# Substitutions in a minibinder against V-type ATP synthase subunit F

The target is V-type ATP synthase subunit F from Planctomycetota.

Target sequence: MEGKAAVLGSADFVMPFAALGLDTFPTESDAEQVQENATSILKQKYALVVVAENIARSAQVVFETTQKKATPCVVVVPFTTEPEGIATESLGTMLRMATGINILKN

Starting binder: SLALLRKYREVLKQILKIFFPGDPEALEFFEKKADEIFDEVEEEVEENPSPEAEAKLTLQGMMEFIAFYLKNQ

Computed backbone of the complex, before any changes:
């Protein structure tokens, strides 16, 4: 797979990927903001797009429009919560709490 | 459960293929390190199998790999 990769999700979700040098698109979870960021990603012609699970449905509305082109490979990564006991949405929060390391200052 | 850990491991390897599309030696070098780190993460999660432990340990593994990558790029 050649090209570049983008990451779409909350600021906490994208932070480790930004540290790797990927282009990140932090977004709030509302559909309008997610779709604005997904549209920007399409304009920039990424080979791989990593999307947080909690916003994947909203983002897919935009990414479905590219099925006739060389499209980005879209990979959905778990970032969802159970109300109790299982909190994958807190991965970025756990980074701040557990390590005290701020991977990115932006 | 190891689903979160294994998904992050898979995504990381896809990212490495983007970084090194014509350099199989560099790709193998970083994939081997990623595998070493995430094998250790998997063992630690299995010793304390909770969703919170998996999330925390997976993120720590990602941070460890990032530190290695930045030192060796």
């Amino acid at each position: 797979m050649e090209g570049k990769a983008a990451v779409l999700g909350s600021a906490d979700f994208v932070m480790p990927f930004a540290a790797l040098g990927l282009d990140t698109f932090p977004t709030e979870s509302d559909a309008e903001q997610v779709q604005e960021n997904a549209t920007s990603i399409l304009k920039q012609k990424y080979a791989l797009v990593v999307v947080a699970e909690n916003i994947a449905r909203s983002a897919q509305v935009v990414f479905e429009t590219t099925q006739k082109k060389a499209t980005p490979c879209v990979v959905v990564v778990p970032f969802t919560t159970e109300p109790e006991g299982i909190a994958t949405e807190s991965l970025g929060t756990m980074l701040r709490m557990a390590t005290g390391i701020n991977i990115l200052k932006n | 459960s190891l689903a979160l850990l294994r998904k992050y491991r898979e995504v990381l390897k896809q990212i490495l293929k983007i970084f090194f599309p014509g350099d199989p030696e560099a790709l193998e070098f970083f994939e081997k390190k990623a595998d070493e780190i995430f094998d250790e993460v998997e063992e630690e999660v299995e010793e304390n199998p909770s969703p919170e432990a998996e999330a925390k340990l997976t993120l720590q593994g990602m941070m460890e790999f990032i530190a290695f990558y930045l030192k060796n790029q």

All structures and binding effects here are computed estimates, and confirming them would take experiments.

## Mutant 1: K17V, M62L and I66V

With K17V, M62L and I66V, predicted affinity is far higher than for the starting binder. On binder helix 1, Lys17 has no steady partner, whereas Val17 meets target Met1. On helix 3, Leu62 rests against target Pro16, where methionine only grazes target Phe17 and Leu20. Val66 keeps isoleucine's contact with target Leu20 but gives up Pro16 and Ala19. Binder Tyr8 also gains a hydrogen bond to the backbone of target Pro78.

Better hydrophobic fit is a plausible cause, though no single substitution can take the credit. This becomes the working design.

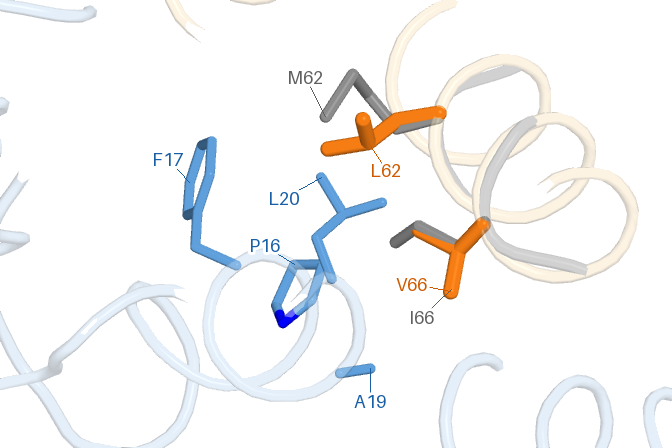
I66V and M62L near target Pro16, Phe17, Ala19 and Leu20 (blue), with old side chains (gray) overlaid on the new pose and its side chains (orange). The close-ups each come from a single predicted structure, whose polar contacts are dashed; only those that persist from model to model count as bonds in the text.

## Mutant 2: A55L

A55L lowers predicted affinity sharply. Ala55, on binder helix 3, has no consistent target contact, and the leucine mutant cannot be placed reliably, so contacts do not explain the loss. Alanine stays.

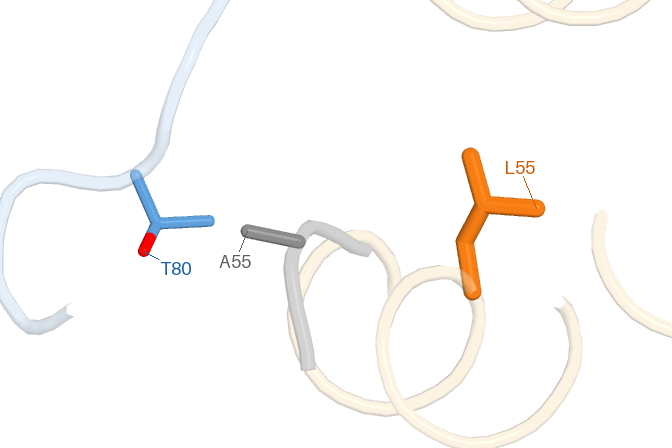
A55L overlaid on the earlier pose, near target Thr80.

## Mutant 3: L4I

Predicted affinity is higher with L4I. Both side chains, early in binder helix 1, lie against target Pro78. Isoleucine branches closer to the backbone and may fit the proline ring better, although the unchanged partner leaves the reason open. L4I joins the working design.

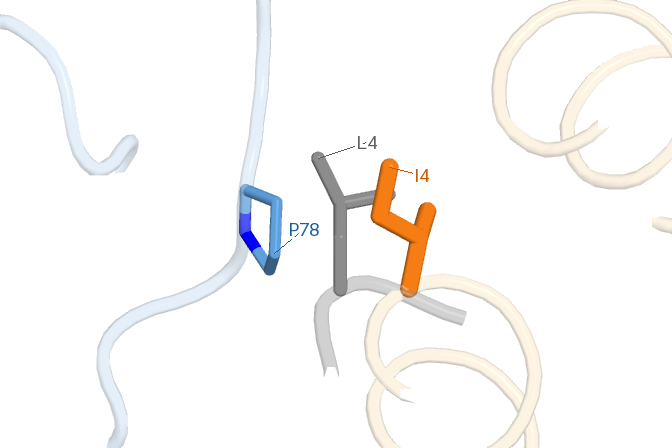
L4I beside target Pro78.

## Mutant 4: F19Y

F19Y gives much lower predicted affinity. Phe19, on binder helix 1, touches target Leu20 and Leu22. Tyrosine keeps both contacts and adds hydrogen bonds to their backbones. Those bonds may fail to repay the cost of stripping water from the hydroxyl and fitting it into a tight spot. The substitution is dropped.

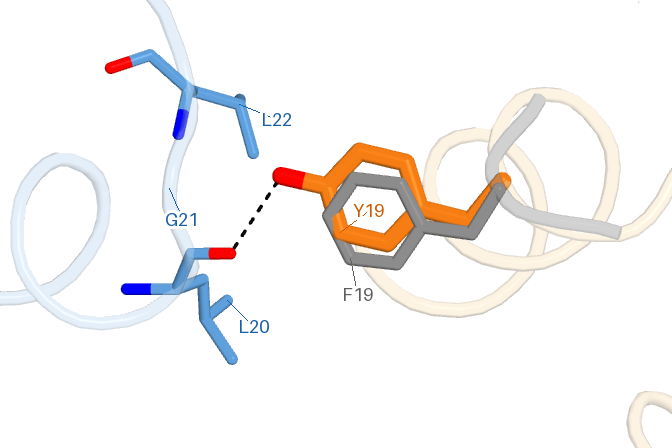
F19Y with target Leu20, Gly21 and Leu22.

## Mutant 5: V66F

Predicted affinity falls steeply with V66F. Binder Val66 nestles against target Leu20 and Leu95 in the working design, while the mutant has no dependable bound structure. An aromatic ring is probably too bulky for that space, and valine remains.

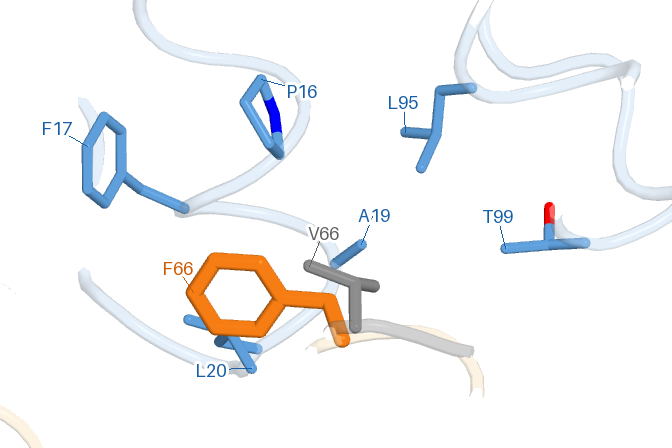
V66F superimposed on the earlier pose, among target residues including Pro16, Leu20 and Leu95.

## Mutant 6: F19L

F19L raises predicted affinity. Binder Leu19 holds on to target Leu22 but loses the ring's contact with Leu20. Elsewhere, binder Leu70 picks up target Ala19, and binder Lys7 leaves target Val77.

Leucine thus ranks above phenylalanine, and phenylalanine above tyrosine, suggesting that this site prefers a smaller nonpolar side chain even at the price of a contact. F19L is carried forward.

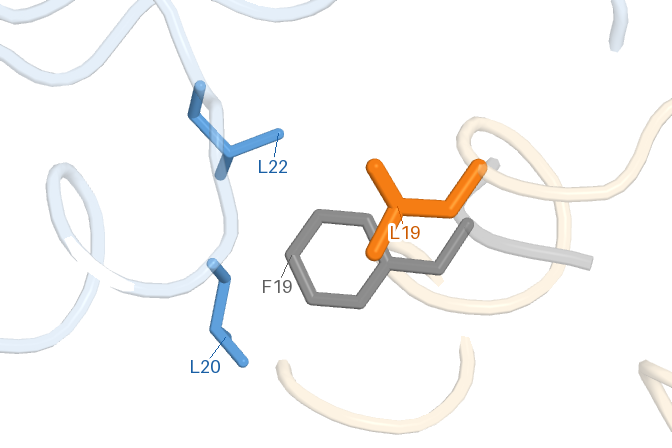
F19L next to target Leu20 and Leu22.

## Mutant 7: K7M, Y8F and A67Y

Together, K7M, Y8F and A67Y lower predicted affinity. Binder Met7 adds target Val77 to lysine's Pro78 contact. Binder Phe8, lacking the hydroxyl, loses the backbone hydrogen bond and moves from target Val77 and Pro78 to Phe17 and Phe79. Binder Tyr67 skims target Ala98, where alanine has no steady partner.

The binder shifts, with its Val11 trading target Val50 and Val77 for Val75 and its Leu62 reaching target Phe17. Losing the hydrogen bond may permit this slide, but the three effects cannot be separated. None is kept.

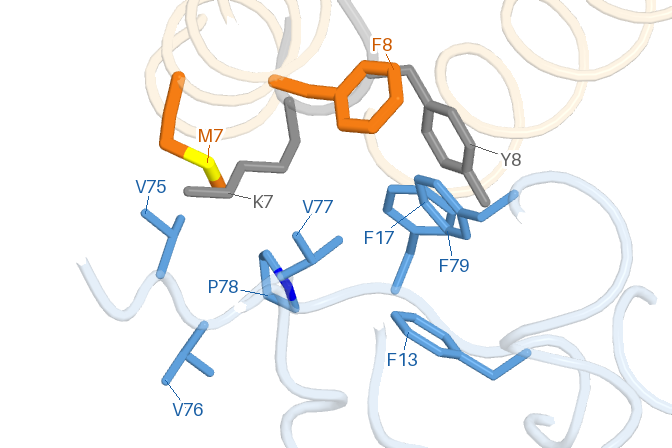
Y8F and K7M near target Phe13, Phe17 and Val75 through Phe79.

## Mutant 8: E52R

E52R leaves predicted affinity about the same. On binder helix 3, Glu52 brushes target Ala87, whereas arginine lies against target Glu84. Binder Val11 also gains target Val75, and binder Met63 gains target Ala98 and Thr99. Opposite charges look attractive, but water may screen them, and the extra contacts bring no clear benefit. Glu52 stays.

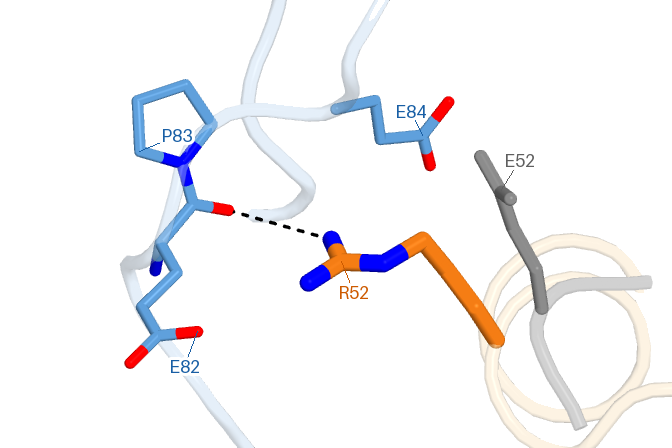
E52R near target Glu82, Pro83 and Glu84, with the old binder overlaid on the new pose.

## Mutant 9: K7Y, Q14N and V17M

For K7Y, Q14N and V17M, predicted affinity is far lower. Along binder helix 1, Lys7 normally meets target Pro78, Val17 meets target Met1, and Gln14 lightly touches target Met1, Leu48, Cys73 and Val75. The larger residues at 7 and 17 might crowd this face, but there is no trustworthy complex to check. All three are discarded.

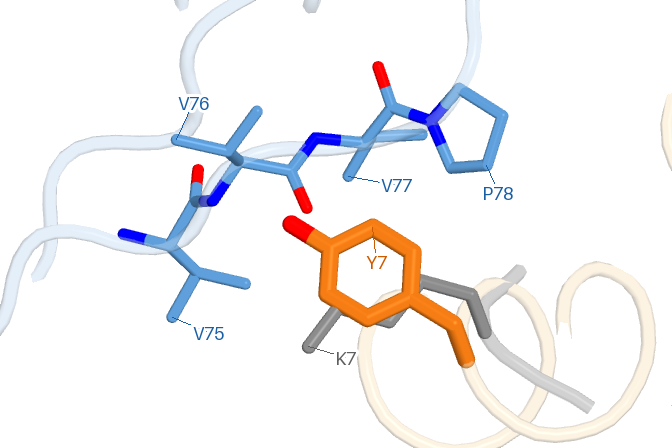
K7Y placed on the earlier pose beside target Val75 through Pro78.

## Mutant 10: I15L

Predicted affinity is essentially unchanged by I15L. Either isomer on binder helix 1 contacts target Phe17 and Leu22, so hydrophobic size seems to matter more here than branching. The working design keeps isoleucine.

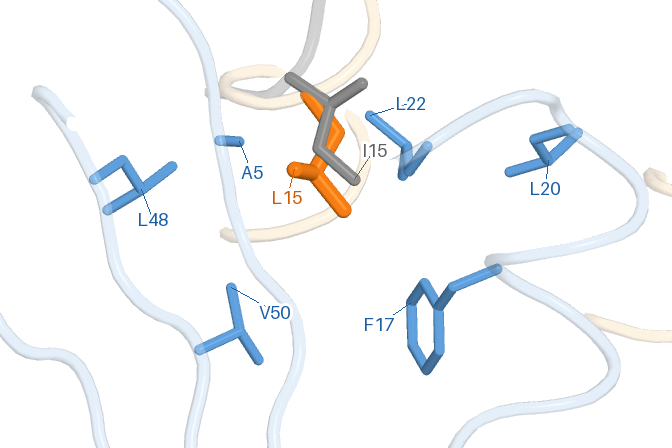
I15L among target residues including Phe17, Leu22 and Leu48.

## Mutant 11: V11I, L12V and I18E

Combining V11I, L12V and I18E makes predicted affinity much lower. Binder Val11 sits on target Val50 and Val77, binder Leu12 grazes target Leu20, and binder Ile18 spans target Met1, Gly3, Lys4, Ala5 and Leu48. The mutant finds no convincing placement. Burying a charge at 18 is the likeliest problem, though it is not tested alone. The set is dropped.

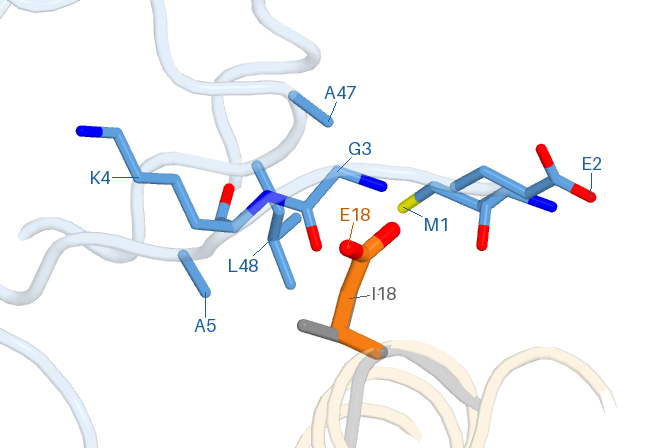
I18E overlaid on the earlier pose, near target Met1 through Ala5, Ala47 and Leu48.

## Mutant 12: M63S, F65L and V66M

Predicted affinity drops a long way with M63S, F65L and V66M. On binder helix 3, Met63 contacts target Pro16, Phe65 contacts target Leu20, and Val66 touches both. Shrinking two side chains while lengthening the third may spoil their fit over this target helix, although the mutant's binding geometry is uncertain. The working design stands.

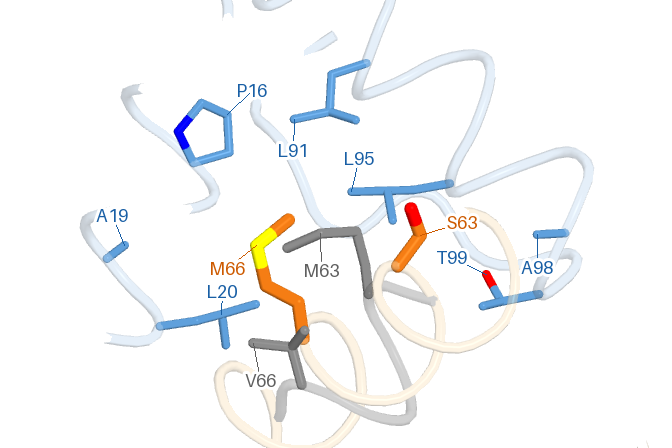
V66M and M63S among target residues including Pro16, Leu20 and Leu95.

## Mutant 13: Y8E, A55M and K71Y

Y8E, A55M and K71Y yield far lower predicted affinity. Binder Ala55 and Lys71 lack stable target contacts, while Tyr8 rests on target Val77 and Pro78 and hydrogen bonds to the latter. No reliable complex emerges. Replacing that ring with a charge could be costly, but so could enlarging position 55, given A55L. None carries forward.

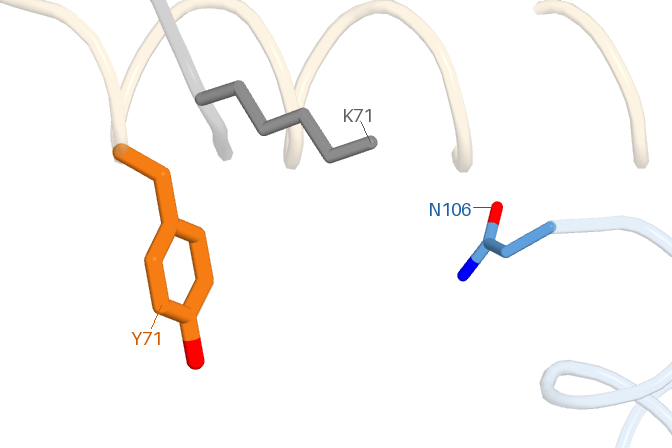
K71Y superimposed on the earlier pose, near target Asn106.

## Mutant 14: Y69W

With Y69W, predicted affinity holds roughly level. Both rings on binder helix 3 lean on target Leu20, and the larger indole finds no additional partner. Tyrosine is retained.

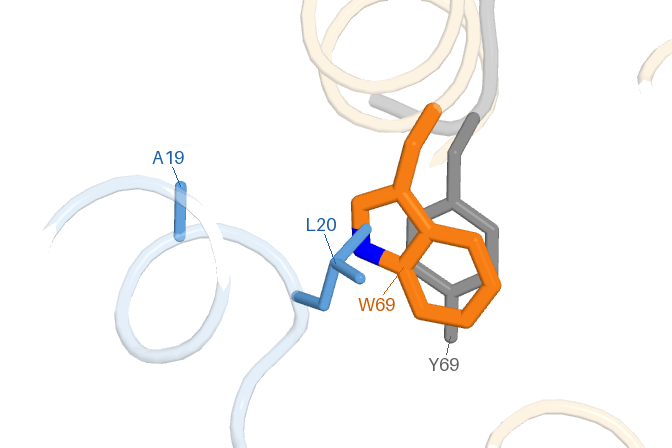
Y69W beside target Ala19 and Leu20.

## Mutant 15: Y8F, I18Y and V66W

Predicted affinity is much lower for Y8F, I18Y and V66W. Binder Tyr8 loses its hydroxyl, and large rings replace binder Ile18, by the target's N-terminus and Leu48, and binder Val66, by target Pro16 and Leu20. The new contacts cannot be assigned with confidence. Crowding at 66 would agree with V66F, though any of the three may contribute. All are set aside.

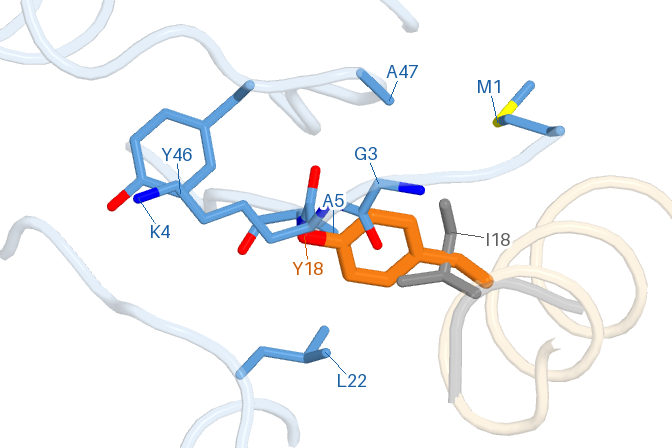
I18Y placed on the earlier pose, near target residues including Met1, Gly3, Lys4 and Ala5.

## Mutant 16: Y8A

Y8A alone lowers predicted affinity greatly. Alanine lacks both the ring that covers target Val77 and Pro78 and the hydroxyl for bonding to the Pro78 backbone, and the binder's placement becomes uncertain. This suggests that binder Tyr8 is an anchor, without separating the roles of ring and hydroxyl. Tyrosine stays.

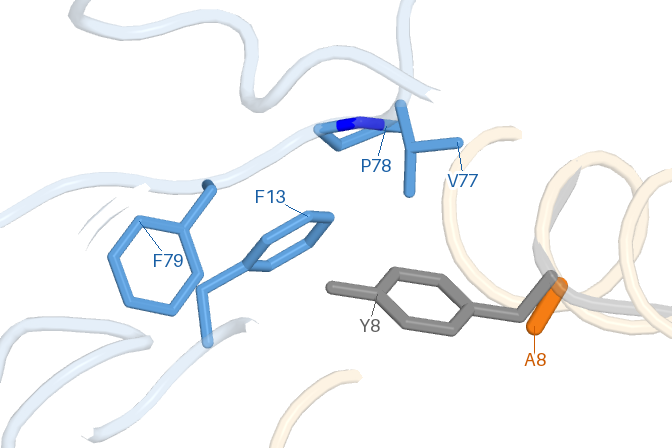
Y8A overlaid on the earlier pose, with target Phe13, Val77, Pro78 and Phe79.

## The final design and what the target wants

The best design overall is mutant 6, carrying L4I, K17V, F19L, M62L and I66V. Its predicted affinity is far higher than the starting binder's, and its interface is modelled with confidence.

Final sequence: SLAILRKYREVLKQILVILFPGDPEALEFFEKKADEIFDEVEEEVEENPSPEAEAKLTLQGLMEFVAFYLKNQ

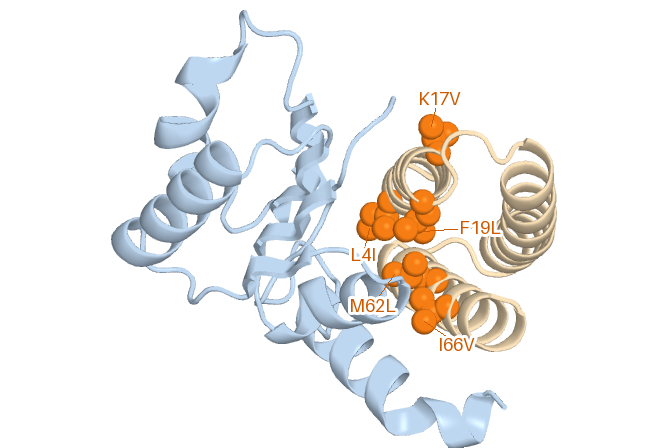
The final complex, with the target pale blue, the binder pale orange and side chains that differ from the start as orange spheres.

The predictions favor a largely hydrophobic face built from two binder helices. On helix 1, they favor Tyr8 bonded to the backbone of target Pro78, with isoleucine nearby at 4. Aliphatic side chains at binder positions 11, 15, 17, 18 and 19 cover target Val50, Val77, Phe17, Leu22, Leu48 and the N-terminus. On helix 3, Leu62, Met63 and a compact Val66 surround target Pro16, aromatics at 65 and 69 meet target Leu20, and leucines at 59 and 70 reach target Leu91 and Ala19.

Single substitutions argue against alanine at binder position 8, tyrosine at 19, leucine at 55 and phenylalanine at 66. Combined ones suggest, less firmly, avoiding a charge or ring at 18. Overall, the predictions favor well-fitted nonpolar side chains over extra bulk or additional contacts.